# Fitting a minibinder to a putative transposase

The surface covered by this binder was made mostly of loops, with a short stretch of helix and a little strand, on a putative transposase from Gammaproteobacteria. The binder, 78 residues long, met it mainly through two helices.

The target sequence, possibly a single domain of the protein: MHSENIAAYVGLDVHKETLAVAIAAPERLGEVRYYGTINNEAQAVRRLFQKLQGLYGNILSCYEAGPCGFGLYHQLTAMNIKCQVIAPSRIPKSPTDRIKNDHRDAISLARLLRAGELTPVWIKGEFQHTGGRY

The starting binder: SPGDFTEEEIQFMMNIMRVFLAVYLPIMSDEELREYITEMLEEFVEVMGREEAIRRAYNTFVDNGYYRAANILLEVVQ

Folding the sequences together gives this model.
Amino acid sequence: MHSENIAAYVGLDVHKETLAVAIAAPERLGEVRYYGTINNEAQAVRRLFQKLQGLYGNILSCYEAGPCGFGLYHQLTAMNIKCQVIAPSRIPKSPTDRIKNDHRDAISLARLLRAGELTPVWIKGEFQHTGGRY
Amino acid sequence: SPGDFTEEEIQFMMNIMRVFLAVYLPIMSDEELREYITEMLEEFVEVMGREEAIRRAYNTFVDNGYYRAANILLEVVQ
């Protein structure tokens, strides 16, 4: 049995002022569609994810690590929205293209998230390191 | 808002920044890096306040050997 509980995979293309949204149906070859773009601000994010939970139920979302999105992660966690922050998968052709013009778009992220082909950022808890045993 | 984040959440935010820079710092110009740091700092300030954001970012840069980024941070924050 696999993650049959996920009803929609949500890819987010995060920019300072906007958040582009794509949704992949749960089936392996299901539709992946651009949902829309919202302002990147707390109230707009809340309204979006409350709506998506109402429409789809159990959702899994992601966005790629970038210059912004730190407050977004905190907000989604506080709302109990499943979200993965994705490590970059390779060195891009140009950092300007990667950062400003060629971030993985929301559609690609939703498709790759559903396929299980993204690498989440890993974090190490600080309690694992007590100091003094070197 | 400042004070709402747990230490674990703040460390995860620092790790996101660390991982991003591990990939892109070697190929970023000073101008691109300044833009990144400016945008990142604006977000961190909204989350944890200016003093904490600067301290955490600077320590993360130095601890990971990102000295060019640390120097640019000092320029940005005046």

All structures and outcomes here were computed from predicted interfaces, not measured. Each variant was built on the current lead, at first the starting binder, and compared with it. Swaps came in pairs, so any explanation resting on one swap is an inference.

## 1. E9D/E35L

With E9D/E35L, predicted affinity fell. Binder Glu9, in helix 1, had hydrogen-bonded to target His74, while Glu35, in helix 2, had no stable contact. The variant could not be placed reliably on the target, leaving its contacts unknown, but the shorter aspartate may have lacked the reach for His74.

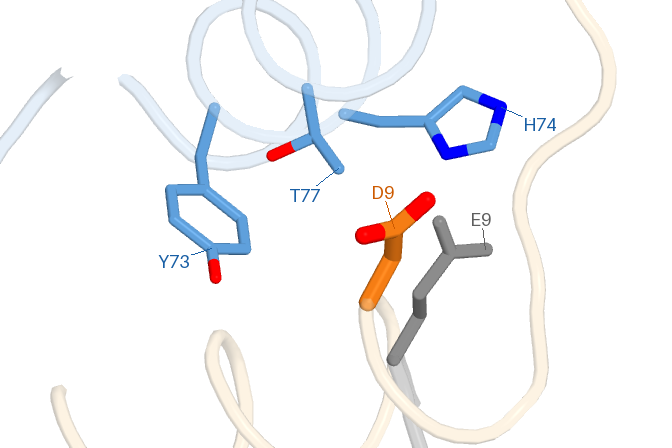
E9D overlaid on the earlier pose near target Tyr73 and His74, with the old side chain gray, the new one orange and target residues blue. In every panel, a dashed line is a polar contact in that particular model; the text follows the consensus of the predictions, so the two can differ.

## 2. Y24I/I27Y

The Y24I/I27Y variant was predicted to bind worse. Binder Tyr24, in helix 1, had rested against target Pro88 and Pro92, and loop residue Ile27 had only grazed Pro92. No dependable pose emerged. Aromatic rings stack well on proline, so losing the ring at 24 was a plausible cost.

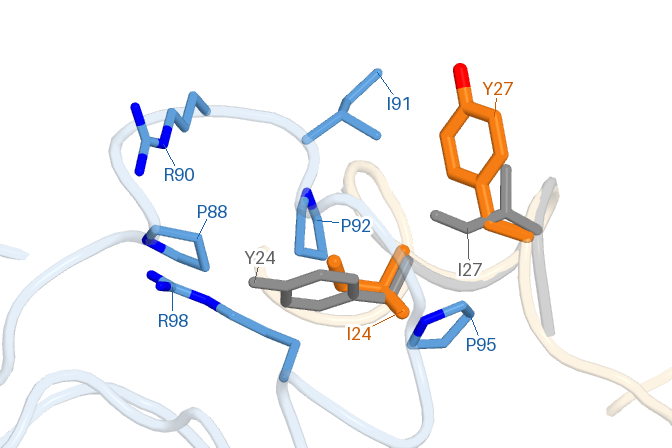
Y24I/I27Y overlaid on the earlier pose, beside target Pro88, Pro92 and Pro95.

## 3. Y36R/F44M

Y36R/F44M lowered predicted affinity. In binder helix 2, Tyr36 had covered target Pro67, and Phe44 had met target Phe70. The new binding mode was uncertain, but flexible chains, one of them charged, probably matched that nonpolar patch less well than rings.

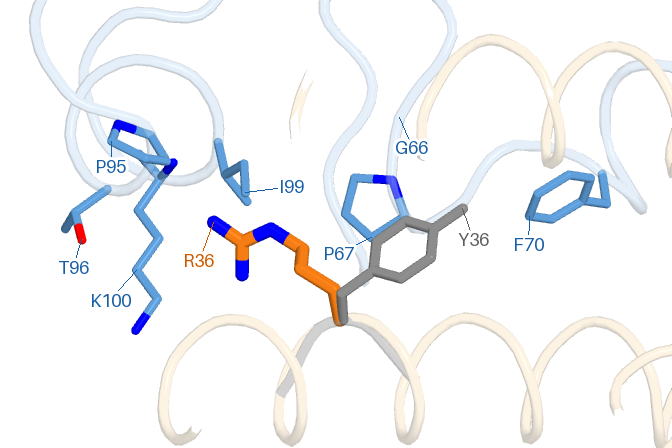
Y36R superimposed on the earlier pose, near target Pro67 and Phe70.

## 4. N15W/I16M

Predicted binding worsened with N15W/I16M. In helix 1, binder Asn15 had hydrogen-bonded to the backbone of target Trp122 and touched Ile123, while binder Ile16 lay against target Phe70 and Val85. The variant found no convincing placement. Bulky tryptophan may have disrupted the backbone bond, or methionine may have fitted less snugly.

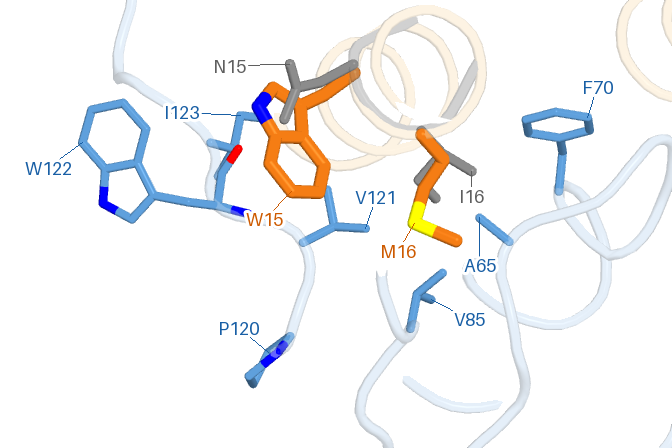
N15W/I16M overlaid on the earlier pose, with target Phe70, Val85 and Trp122.

## 5. E8M/I27P

The pair E8M/I27P was predicted to bind worse. Binder Glu8, in helix 1, had merely brushed target Ile123, as Ile27 had target Pro92, and the new pose was unreliable. Such marginal contacts did not explain the result, although proline could have constrained the binder's loop.

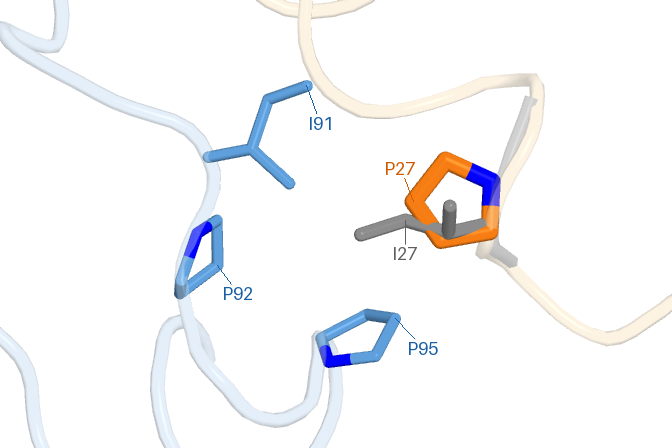
I27P set onto the earlier pose, near target Ile91, Pro92 and Pro95.

## 6. F5Y/E43K

Predicted affinity dropped with F5Y/E43K. Binder loop residue Phe5 had leaned on target His74. Glu43, in helix 2, had touched target Cys68 and Phe70 and hydrogen-bonded to the backbone of Gly69, Phe70 and Gly71. The variant had no trustworthy pose. A carboxylate can accept bonds from backbone NH groups and lysine's side chain cannot, making E43K the likelier cause.

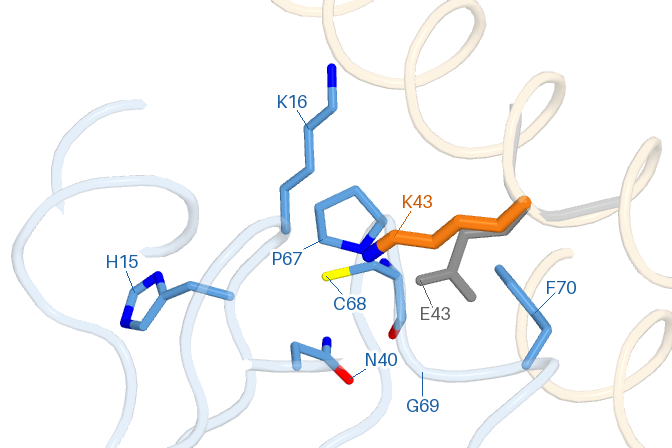
E43K overlaid on the earlier pose, beside target Cys68, Gly69 and Phe70.

## 7. F12I/E43W

F12I/E43W was predicted to weaken binding. Binder Phe12, in helix 1, had nestled among target Tyr73, Val85, Val121 and Ile123. With no secure placement, the new contacts were unknown. Isoleucine may have filled that site poorly, and tryptophan at 43 lacked glutamate's hydrogen-bond acceptors.

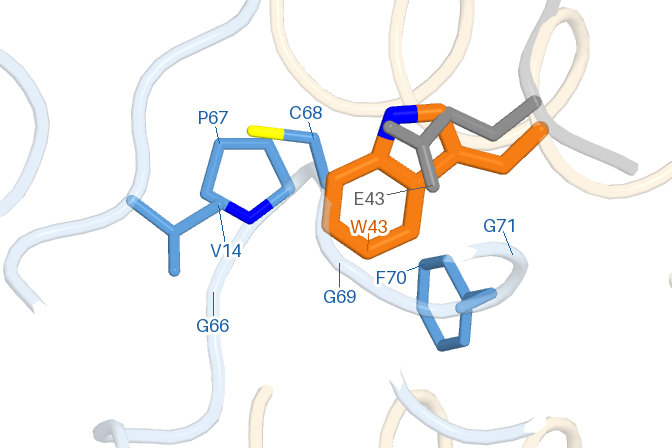
E43W superimposed on the earlier pose, near target Gly69, Phe70 and Gly71.

## 8. E7Y/E42D

E7Y/E42D left predicted affinity about the same. Neither binder position, 7 in helix 1 or 42 in helix 2, engaged the target consistently before or after, which probably explained the indifference. The starting binder remained the current lead.

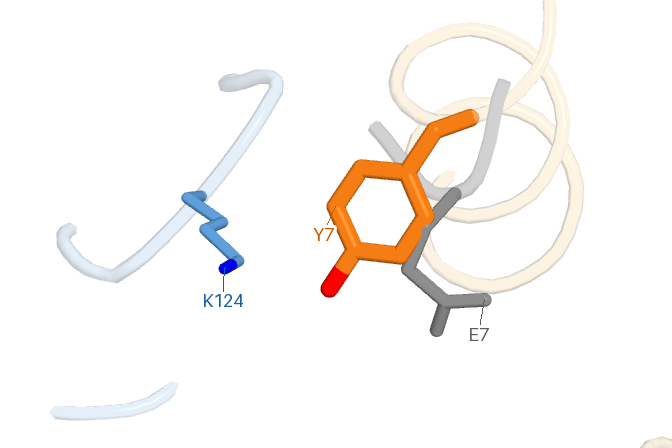
E7Y near target Lys124, with the old binder overlaid on the new pose.

## 9. E9M/F12H

With E9M/F12H, predicted affinity rose. Binder Met9 traded glutamate's hydrogen bond for packing against target Tyr73 and His74. Binder His12 kept the contacts with target Tyr73, Val85 and Ile123, though not Val121, and binder Tyr36 picked up target Phe70. A long uncharged chain beside a compact ring may have suited this aromatic patch. Both swaps were carried forward.

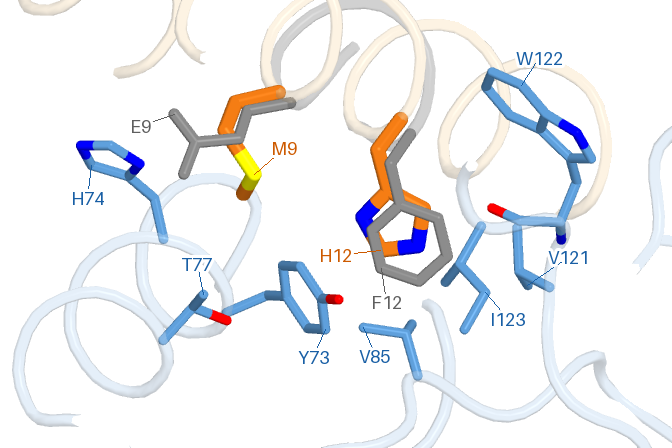
E9M/F12H among target Tyr73, His74, Val85 and Ile123.

## 10. F5Y/F20Y

The F5Y/F20Y variant was predicted to bind far better, and became the current lead. Binder Tyr5 had no persistent contact where phenylalanine had met target His74. In helix 1, Tyr20 stayed on target Ala65 and Gly66 but left Pro67, which binder Glu39 now touched, and binder Tyr36 lost target Phe70. Each swap added a hydroxyl, yet no new hydrogen bond appeared, so the contacts left this large gain unexplained.

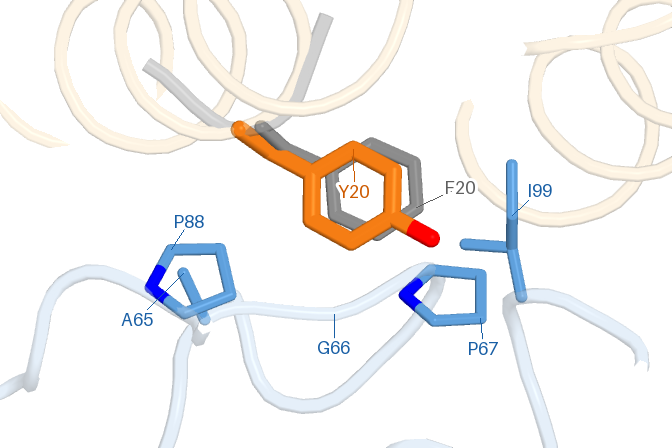
F20Y beside target Ala65, Gly66 and Pro67.

## 11. V23E/Y36L

Predicted affinity fell steeply with V23E/Y36L. Binder Val23, in helix 1, had sat against target Pro88, whereas glutamate only skimmed Pro88 and Ser89. Binder Leu36 kept target Pro67, but Glu39 lost it, and Tyr20 moved onto it from target Ala65. Binder Val19 also lost target Tyr134. A charge at a nonpolar contact, the smaller side chain at 36, or both may have loosened the fit.

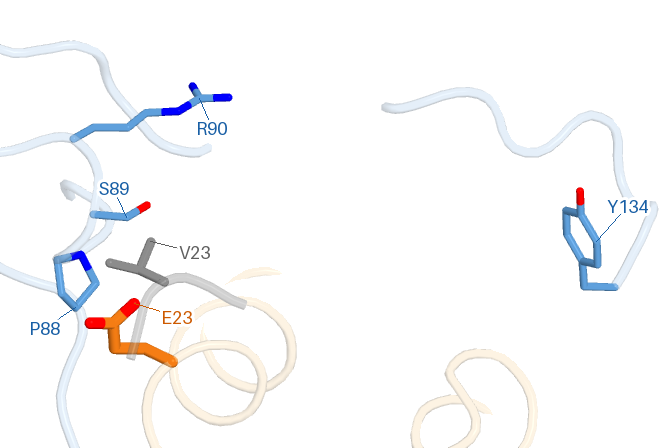
V23E near target Pro88, Ser89 and Tyr134.

## 12. M9L/N15V

M9L/N15V was predicted to bind worse. Binder Leu9 still touched target His74, without the backbone hydrogen bond Met9 made in the current lead. Binder Val15 kept target Trp122 but lost asparagine's bond to its backbone and the contact with Val121. The binder also shifted, giving up contacts with target Ile123 and Tyr134. Valine's side chain cannot hydrogen-bond, which may have removed an anchor.

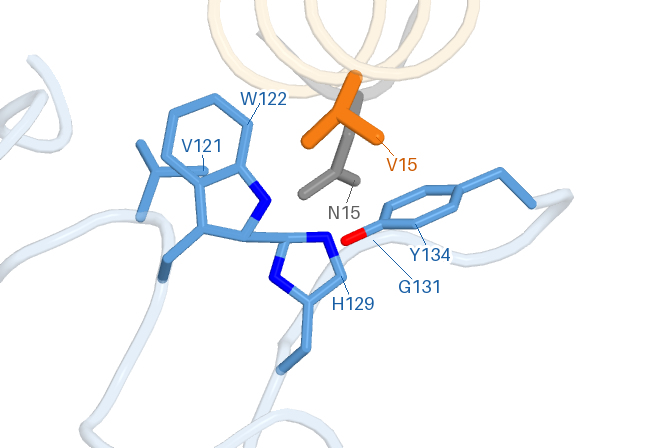
N15V beside target Val121, Trp122 and Tyr134.

## 13. N15I/E39V

N15I/E39V reduced predicted affinity. Binder Ile15 likewise touched target Trp122 without bonding to its backbone, and Val39, in helix 2, scarcely reached target Pro67, where glutamate had packed. Elsewhere, gains at target Trp122 and Arg90 came with losses at Tyr73, Ala87 and Ile123. Position 15 seemed to need a polar tip, and beta-branched residues also tend to suit helices poorly.

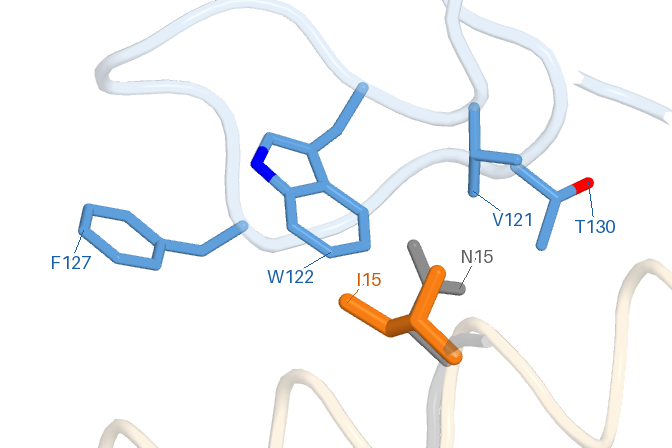
N15I near target Val121, Trp122 and Phe127.

## 14. V23M/E43F

For V23M/E43F, the prediction was weaker binding. Binder Met23 retained target Pro88 and added Arg90. Binder Phe43 lay against target Phe70 but lost Cys68 and the backbone bonds to Gly69 and Phe70. As lysine and tryptophan had suggested, packing alone appeared a poor substitute for glutamate's hydrogen bonds.

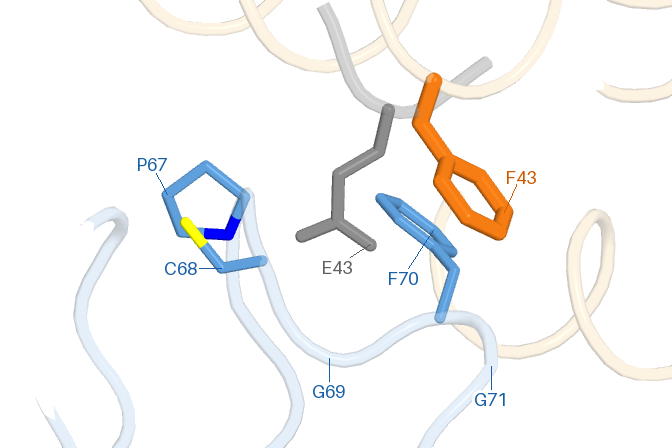
E43F beside target Cys68, Gly69 and Phe70.

## 15. M9Q/N15Q

M9Q/N15Q raised predicted affinity. Binder Gln9 preserved methionine's packing and backbone hydrogen bond with target His74. Binder Gln15 bonded to the backbone of target Val121 instead of Trp122, touched both, and reached Phe127. Binder Gln11 and His12 also gained target Trp122, although His12 lost Ile123. An amide with extra reach at 15 plausibly helped. This variant became the current lead.

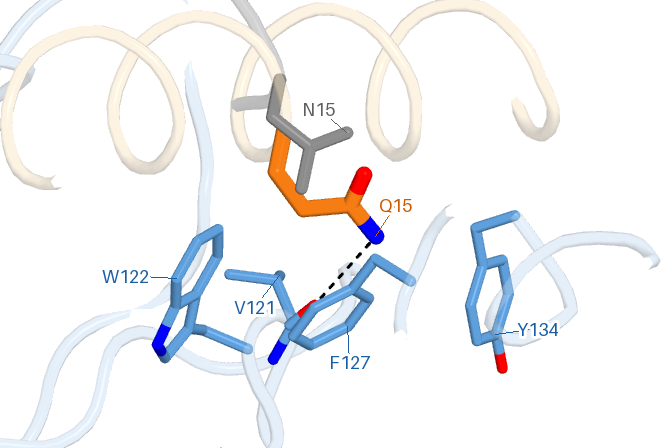
N15Q among target Val121, Trp122 and Phe127.

## 16. M13F/Y20F

Predicted affinity declined with M13F/Y20F. In helix 1, binder Phe13 kept methionine's contacts with target Phe70 and His74 and added Gly71, while Phe20 met target Ala65 and Gly66 just as tyrosine had. The contacts offered no clear cause. Together with variant 10, the result hinted that the hydroxyl at 20 mattered, though crowding at 13 was also possible.

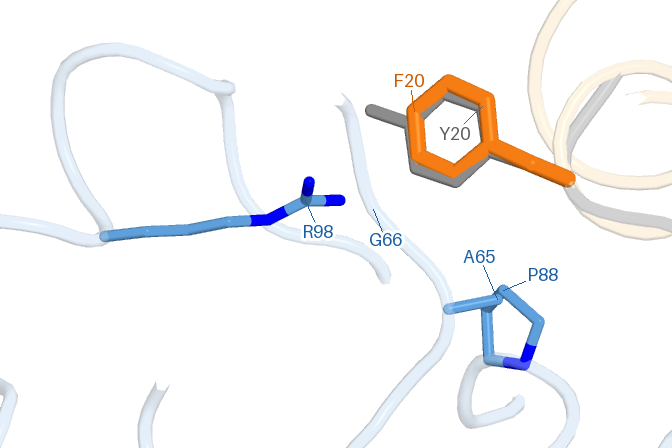
Y20F near target Ala65 and Gly66, with the old binder overlaid on the new pose.

## 17. E8M/H12Y

The E8M/H12Y variant was predicted to bind worse. Binder position 8 stayed peripheral. Binder Tyr12 kept target Tyr73, Val85 and Trp122, exchanged His74 for Val121 and Ile123, and hydrogen-bonded to the Val121 backbone. Binder Gln15 moved its own bond from there to target Trp122, which binder Gln11 no longer touched. The larger ring may thus have competed with its neighbour.

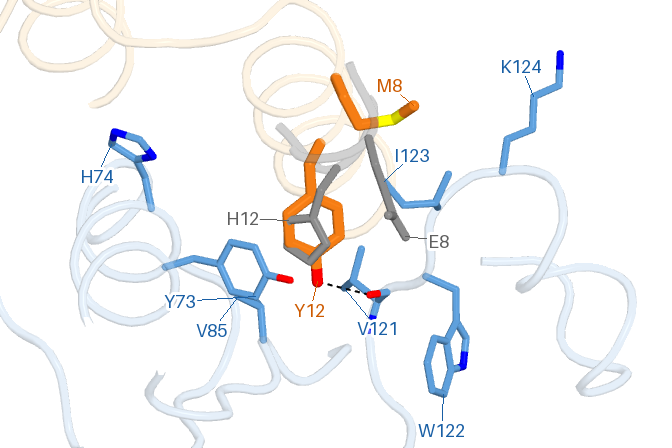
E8M/H12Y with target Tyr73, Val121, Trp122 and Ile123.

## What this target wants from a binder

The best design overall was variant 15, which differed from the start by F5Y/E9Q/F12H/N15Q/F20Y. It was predicted to bind far better than the start, with a confidently modelled interface.

Its sequence: SPGDYTEEQIQHMMQIMRVYLAVYLPIMSDEELREYITEMLEEFVEVMGREEAIRRAYNTFVDNGYYRAANILLEVVQ

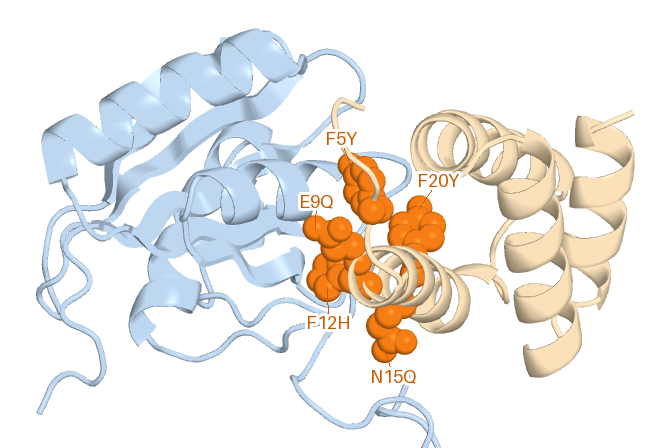
The final complex, with the target pale blue, the binder pale orange and side chains that differ from the start as orange spheres.

The predictions favored nonpolar packing flanked by hydrogen bonds to the target's backbone. Binder Met13, Ile16, Met40 and Phe44 gathered around target Phe70, while Tyr36 covered target Pro67, and Val23 and Tyr24 covered target Pro88. The favored polar anchors were glutamate at binder position 43, facing target Gly69 to Gly71, and an amide at 15, preferably glutamine, facing target Val121. The better predicted binders also had a long uncharged chain at 9, histidine at 12 and tyrosine at 20.

With the caution that no swap was tested alone, the predictions argued against hydrophobic residues at 15, lysine or aromatics at 43, glutamate at 23, and removing the rings at 24 and 36.